Side-chain swaps in a minibinder for a Streptomyces enoyl-CoA hydratase/isomerase

A helical tryptophan is the most distinctive residue of this site on the target, an enoyl-CoA hydratase/isomerase from Streptomyces. The site also includes charged side chains and a proline-rich loop. All structures and binding effects here are model predictions, and experiments might show otherwise.

Target sequence: MSTLPPAEELADGLGLRLRIGGAVPLDALTLALDDLCRRADARDRQTVAVLMLGDGTSGGPWPGDVGVQDVSRWERAVRRLERLAAVTVAVASGTCGGPSLDPLLTADYRMATPDLRLVLPVNDGHFWPGMAVHRLVRHTGLAHARRLVLWGHDVTAPRALEYGLIDETVPDTGEAVRTATVWLGRASAAEVAVRRALLLEAASTLHEDALGTHLAACARELRRLRPAPDEPALPRPDALPEAAPPAPPGSSAASARTDAAGGAADADRPGSTGS

Starting binder, 66 residues: GLLAQLREIQARFRRAAKEAGGPLTPNQKKLRLFIEALIRNPASRFFNQANLDWLREGIKNVFQVD

Predicted structure:
């Protein structure tokens, strides 16, 4: 339990999966995130990075008996993950302690089991003042972030969904991870990374200061939309479909598929050609 | 239903891949993996009409067929 296994391939190499859980020292967690990012970058950003945030026993306070330089290295690794060119998926199952919150908040698509208990990093009544505080405001807004940071308790799956901390609850992580990995892997990681950067900067950048960056991204997109005779593209994916509610325990997957309209996103658009 | 459409899509993919011959391109492989993932996980939120339509169009584009 004092080290993490290396990230493993899944979906014929489309995904790289790192499992995080248990009582693992901060430096081992930092190295594991850096290794995941390094390996994802080495694959020409054509892979999906998958974080399995699982049941683990957690000792003592987060982040453990460390110095501020260890915290700085952790925060840098989490930021690297947040800015990874690869598409990122996180799955939180069961009780998820201190090492889970930061990686969860970086992921492009976030799932949890219905029995999720996200244990907030609260030491003697005080939330650990790492960069998760900053990310919570971005993801949930100040009102929800204040409730979590100042007065919060363990976050359940319904609360996490309500607050936008997760996108979906799933009863079986194995099949859900594979499906999400291959669905998200159909997108160009480079195009997702451009849009993620715009999303990350939006709250801190005035409209006038952002316009040039957005116009550069638009010019890039206009070039991509012109048909190229030497490389046909996949059609554009639709927006993420709305998830069917998770089935109650013991009901099975059949209930979630009873309707052809199972929460499909608006407008089924192929990619635009020439504008 | 959706499952019957998915099986039809898989059959269409396999026929196009056989006619094209050789190893799958990266985009063709992505379509195969998605089709297979939906077959294995029919409860997925991604198993919906919009994504089946996307798969049909994708097969046309990545194999350049009708």
């Amino acid at each position: 339990m004092s080290t993490l296994p290396p990230a493993e391939e899944l979906a014929d190499g489309l995904g790289l999966r790192l499992r995080i859980g248990g009582a693992v020292p901060l430096d081992a967690l930092t190295l594991a995130l850096d290794d995941l990012c390094r390996r994802a970058d080495a694959r020409d950003r054509q892979t999906v990075a998958v974080l399995m945030l699982g049941d683990g026993t957690s000792g003592g306070p987060w982040p453990g008996d460390v110095g501020v330089q260890d915290v700085s290295r952790w925060e840098r690794a989490v930021r690297r993950l947040e800015r990874l060119a690869a598409v990122t998926v996180a799955v939180a199952s069961g009780t998820c302690g201190g090492p889970s919150l930061d990686p969860l908040l970086t992921a492009d698509y976030r799932m949890a089991t219905p029995d999720l208990r996200l244990v907030l990093p609260v030491n003697d009544g005080h939330f650990w003042p790492g960069m998760a505080v900053h990310r919570l405001v971005r993801h949930t807004g100040l009102a929800h972030a204040r409730r979590l940071v100042l007065w919060g308790h363990d976050v359940t799956a319904p609360r996490a969904l309500e607050y936008g901390l997760i996108d979906e609850t799933v009863p079986d992580t194995g099949e859900a991870v594979r499906t999400a990995t291959v669905w998200l892997g159909r997108a160009s990681a480079a195009e997702v990374a451009v849009r993620r950067a715009l999303l990350l900067e939006a709250a801190s950048t005035l409209h006038e200061d952002a316009l040039g960056t957005h116009l550069a991204a638009c010019a890039r997109e206009l070039r991509r939309l012109r048909p190229a005779p030497d490389e046909p593209a996949l059609p554009r994916p639709d927006a993420l479909p709305e998830a069917a509610p998770p089935a109650p325990p013991g009901s099975s997957a059949a209930s979630a598929r009873t309707d052809a309209a199972g929460g499909a996103a608006d407008a089924d658009r192929p990619g635009s050609t020439g504008s | 239903g959706l499952l019957a459409q998915l099986r039809e899509i898989q059959a269409r993919f396999r026929r196009a891949a056989k006619e094209a011959g050789g190893p799958l391109t990266p985009n063709q492989k992505k379509l195969r993996l998605f089709i297979e993932a939906l077959i294995r996980n029919p409860a997925s939120r991604f198993f919906n009409q919009a994504n089946l339509d996307w798969l049909r169009e994708g097969i046309k584009n990545v194999f350049q067929v009708d």

Initially, the binder's second helix lies against target T179, V182 and W183, the following loop reaches target Y109, and the third helix meets target L234 and P235. Each step makes swaps in the parent sequence, meaning the best binder so far.

Problem 1. Is K29->N/K30->D predicted to bind more tightly or more loosely than the parent sequence?

Solution. More loosely. In the parent, these lysines hydrogen-bond to the backbone of target D12 and G185, respectively. The variant cannot be placed reliably, so loss of those bonds is only a possible cause.

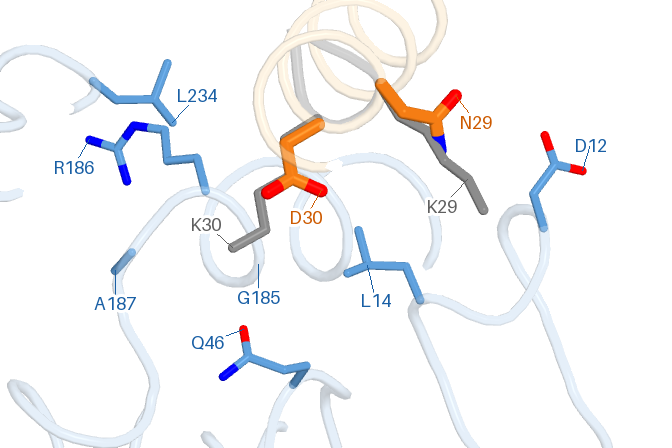
K29->N/K30->D overlaid on the parent's pose, with old side chains gray, new ones orange, and target residues, including D12, G185 and L234, blue. Dashes in these pictures mark polar contacts in a single prediction; some don't hold up in repeat predictions, and the text doesn't count them.

Problem 2. What does F34->L do to the modelled interaction?

Solution. It tightens it greatly, and this variant becomes the parent sequence. Leucine, in the second helix, still packs against target V182 and W183 and adds a backbone hydrogen bond to W183. The binder shifts, bringing its L38 and W54 onto that tryptophan and its F46 onto target L184, while giving up polar bonds to target D12. The smaller side chain probably lets the binder settle around the tryptophan.

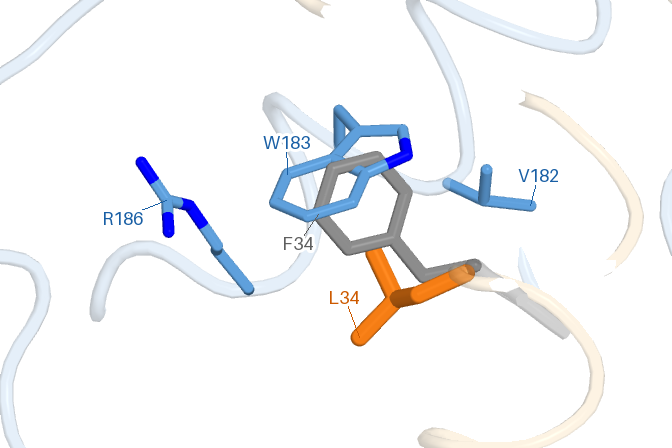
F34->L beside target V182, W183 and R186.

Problem 3. Does N27->L/L34->F/F46->G help or hurt predicted binding?

Solution. It hurts badly, leaving no dependable pose. In the parent, N27 touches target L234, L34 meets target W183, and loop residue F46 covers target T179, A180, W183 and L184. Glycine cannot replace that ring's packing, though all three swaps may contribute.

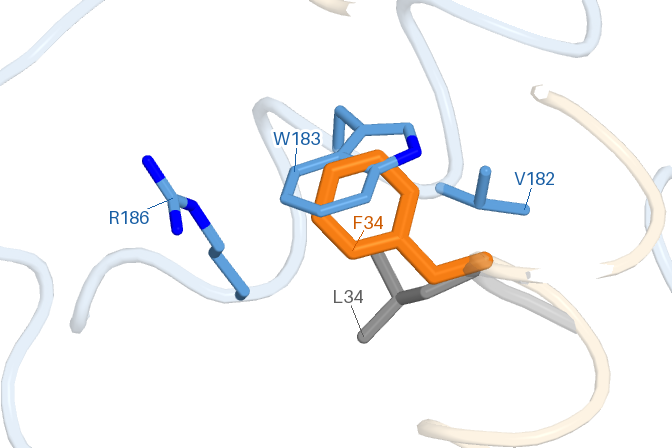
L34->F overlaid on the parent's pose, near target V182, W183 and R186.

Problem 4. In the model, is N51->D affinity-enhancing, affinity-reducing or affinity-neutral?

Solution. Strongly affinity-reducing. This third-helix position stays against target W183, and its hydrogen bond to target R186 becomes a salt bridge. The contacts alone do not explain the loss; perhaps shielding a charge from water beside the tryptophan costs more than the bridge returns.

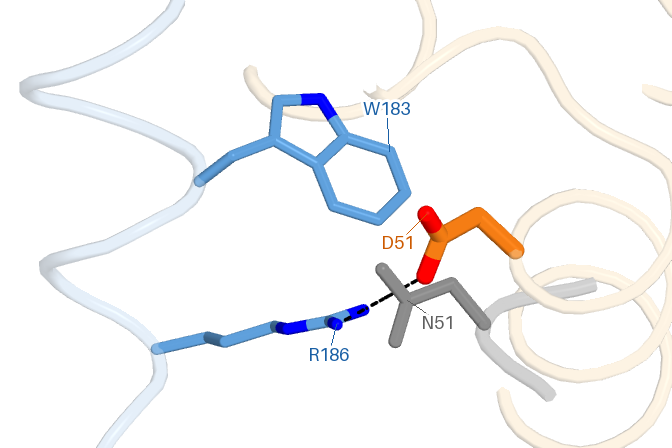
N51->D with target W183 and R186.

Problem 5. Would you keep L34->F/D66->L or drop it?

Solution. Drop it; predicted binding suffers. Phenylalanine retains leucine's contacts and also touches target R186, while binder position 66 makes no lasting contact either way. Together with step 2, this suggests that leucine fits position 34 better, although the terminal swap could also matter.

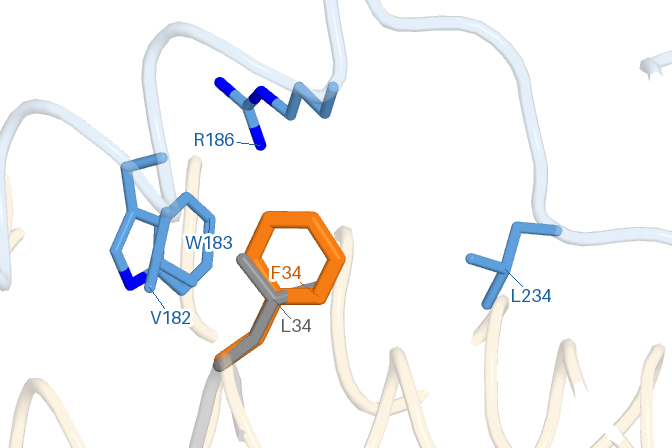
L34->F near target V182, W183, R186 and L234, with the old binder overlaid on the new pose.

Problem 6. Should we expect tighter or looser binding from N41->F/L55->M/V62->Y?

Solution. Looser. The pose shifts, and binder loop position 41 exchanges its hydrogen bond to target T179 for packing against P171 and A176. In the third helix, M55 keeps leucine's contact with target W183, but Y62 loses valine's contact with target L234. Either loss could be responsible.

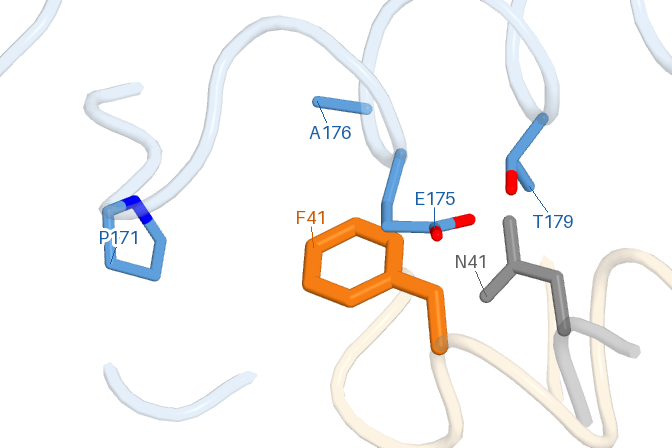
N41->F among target P171, E175, A176 and T179.

Problem 7. What does K30->R/W54->Y/Q64->R do to the computed interaction?

Solution. It tightens it, and all three swaps enter the parent sequence. Where K30 touched target L234, R30 reaches target L14 and hydrogen-bonds to the backbone of G185. Binder Y54 stays against target W183 and R186 but gives up the tryptophan's contacts with the proline-rich loop. Binder position 64 has no stable contact before or after. No swap can be credited separately.

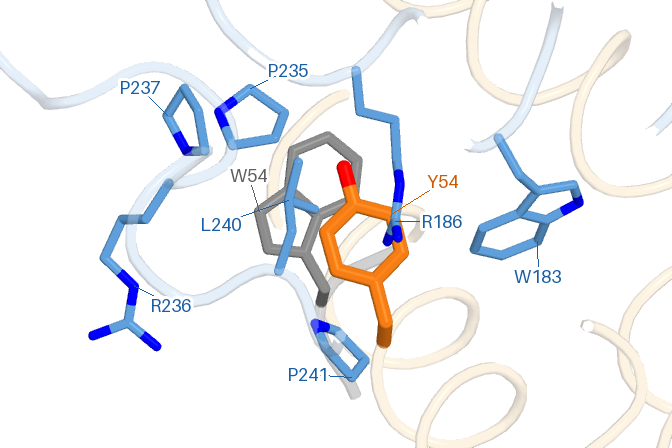
W54->Y beside target W183, R186, P235 and R236.

Problem 8. Does Y54->M help or hurt?

Solution. It hurts predicted binding. Methionine keeps the contacts with target W183 and R186 and adds P235, so lost contacts are not the explanation. A flat, rigid ring may suit these neighbours better than a flexible chain.

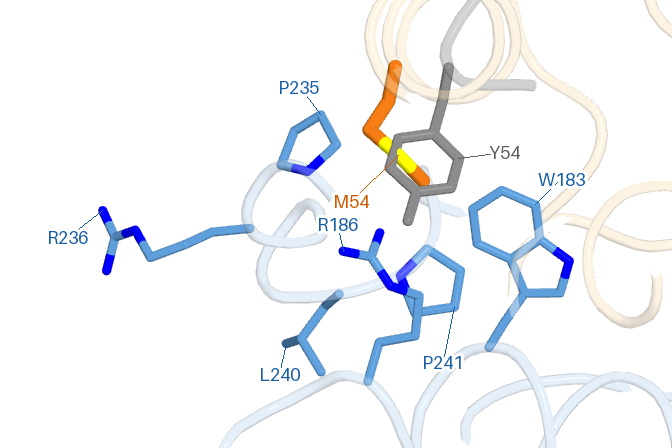
Y54->M with target W183, R186 and P235.

Problem 9. How would you categorise the predicted effect of L33->N/R45->Y on affinity?

Solution. Sharply reducing, with no trustworthy pose. In the parent, L33 rests against target D12 and V182, while loop residue R45 hydrogen-bonds to target Y109 and the backbone of D167, beside E168. Arginine plausibly suits that acidic corner better than tyrosine, but losing leucine's packing may matter too.

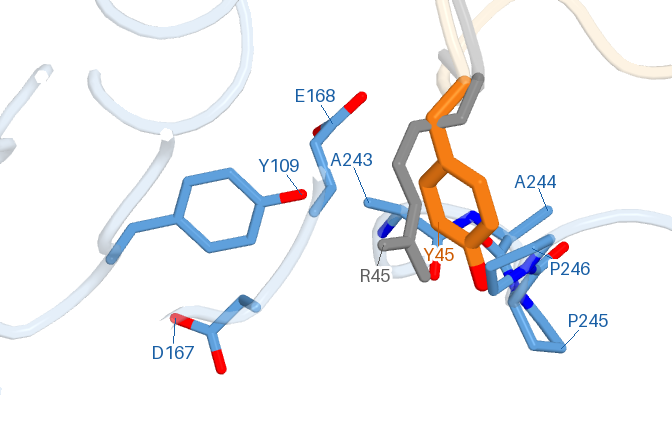
R45->Y overlaid on the parent's pose, near target Y109, D167 and E168.

Problem 10. Is N48->W one to keep or to drop?

Solution. Drop it; modelled binding suffers greatly. Binder N48 has no persistent target contact, yet the variant finds no convincing pose. Contacts offer no explanation, though a bulky ring might disturb the binder loop carrying R45 and F46.

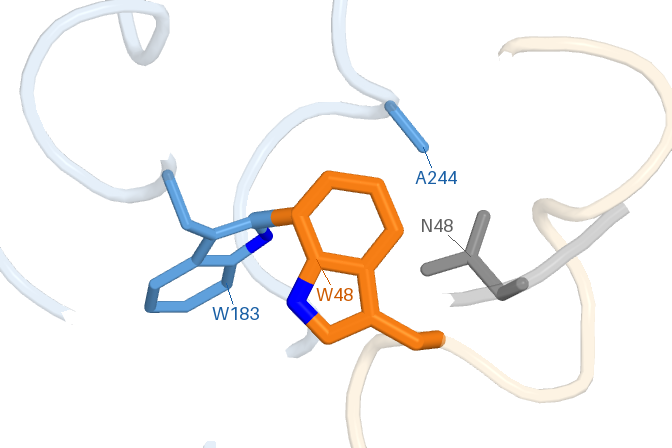
N48->W with target W183 and A244.

Problem 11. Is R40->E/F46->T a tighter or a looser binder in the model?

Solution. Much looser. Binder position 40, in the second helix, trades a salt bridge with target E175 for one with R178, removing a like-charge pairing. Binder T46 still touches target T179 and W183 but loses A180 and L184. The reduced hydrophobic coverage seems the likelier cause, though the swaps are not tested apart.

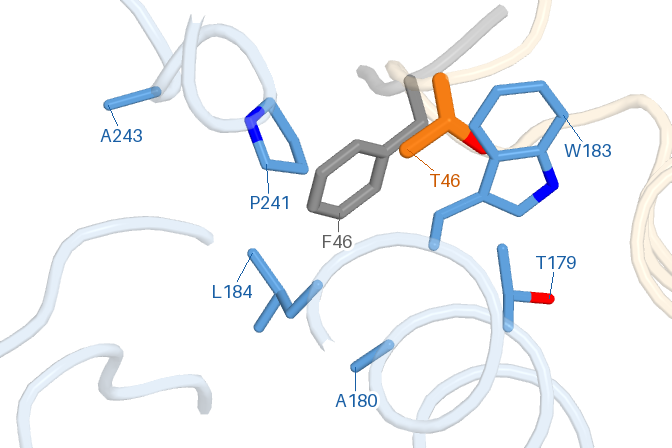
F46->T beside target T179, A180, W183 and L184.

Problem 12. What happens to the predicted interaction with L33->F/L34->N/N41->M?

Solution. It loosens greatly, and the binder's placement becomes uncertain. The swaps enlarge a side chain facing target D12, put a polar group where leucine met target V182 and W183, and remove the amide bonded to target T179. Any of these could be costly.

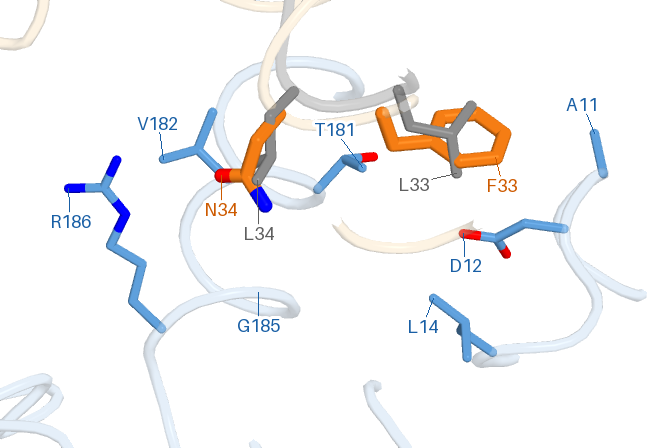
L33->F/L34->N near target D12, L14, V182 and R186.

Problem 13. Does R40->K/F47->L help or hurt?

Solution. It helps predicted binding, and both swaps join the parent sequence. Binder K40 loses arginine's salt bridge with target E175 and remains near the like-charged R178, while binder loop position 47 makes no consistent contact either way. Elsewhere, binder R45 gains a hydrogen bond to the backbone of target E242, but binder R30 and A37 lose some packing. These contacts do not clearly explain the gain.

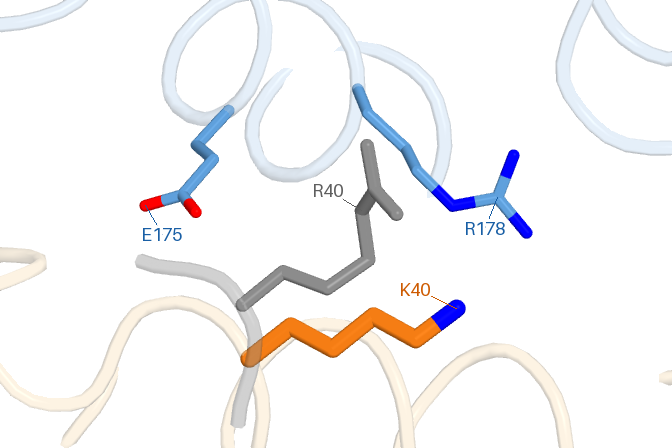
R40->K with target E175 and R178.

Problem 14. Is K40->L expected to enhance affinity, reduce it or leave it alone?

Solution. Reduce it. Leucine removes the positive charge near target R178 but only grazes E175. Binder A37 regains contact with target T179, while binder V62 loses target A233. The cause is unclear; a hydrophobic side chain may be poorly suited to these charged surroundings.

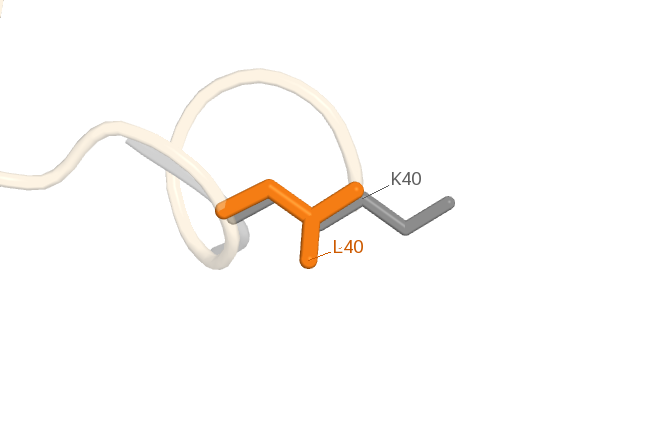
K40->L, with no target residue near enough to draw.

Problem 15. Would you keep or drop R30->I/N41->D?

Solution. Drop it; computed binding suffers badly. Binder I30 retains contact with target L234 but loses the hydrogen bond that arginine now makes to the backbone of V182. Binder D41 touches target E175 and T179 without asparagine's hydrogen bond, and the pose shifts. The lost bonds, or an acid placed beside target E175, may be to blame.

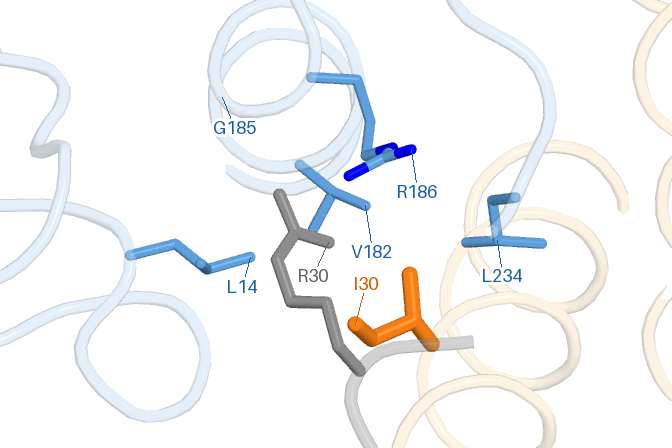
R30->I among target L14, V182, G185 and L234.

The best design is the parent sequence from step 13. It carries K30->R/F34->L/R40->K/F47->L/W54->Y/Q64->R, has a confidently modelled interface, and is predicted to bind far better than the start.

Final binder: GLLAQLREIQARFRRAAKEAGGPLTPNQKRLRLLIEALIKNPASRFLNQANLDYLREGIKNVFRVD

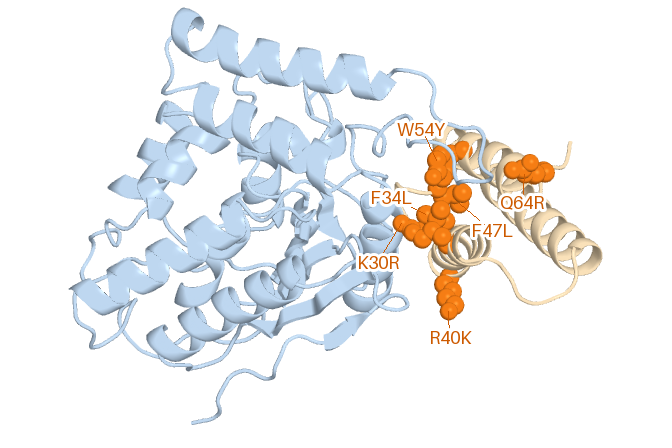
The final complex, with the target pale blue, the binder pale orange, and side chains that differ from the start as orange spheres.

The predictions favor a binder that surrounds target W183, here with L34, L38, F46, N51, Y54 and L55. Single swaps give the clearest preferences: leucine over phenylalanine at 34, neutral asparagine over aspartate at 51, and aromatic tyrosine over methionine at 54. Combined swaps suggest, less firmly, keeping a large hydrophobic ring at 46, hydrogen-bond donors at binder R30, N41 and R45, and aliphatic packing at binder L33 and V62.

The predictions disfavor tryptophan at binder position 48 and leucine in place of lysine at 40. They also give little reason to chase salt bridges: on this surface, a close fit around the target's tryptophan appears to count for more.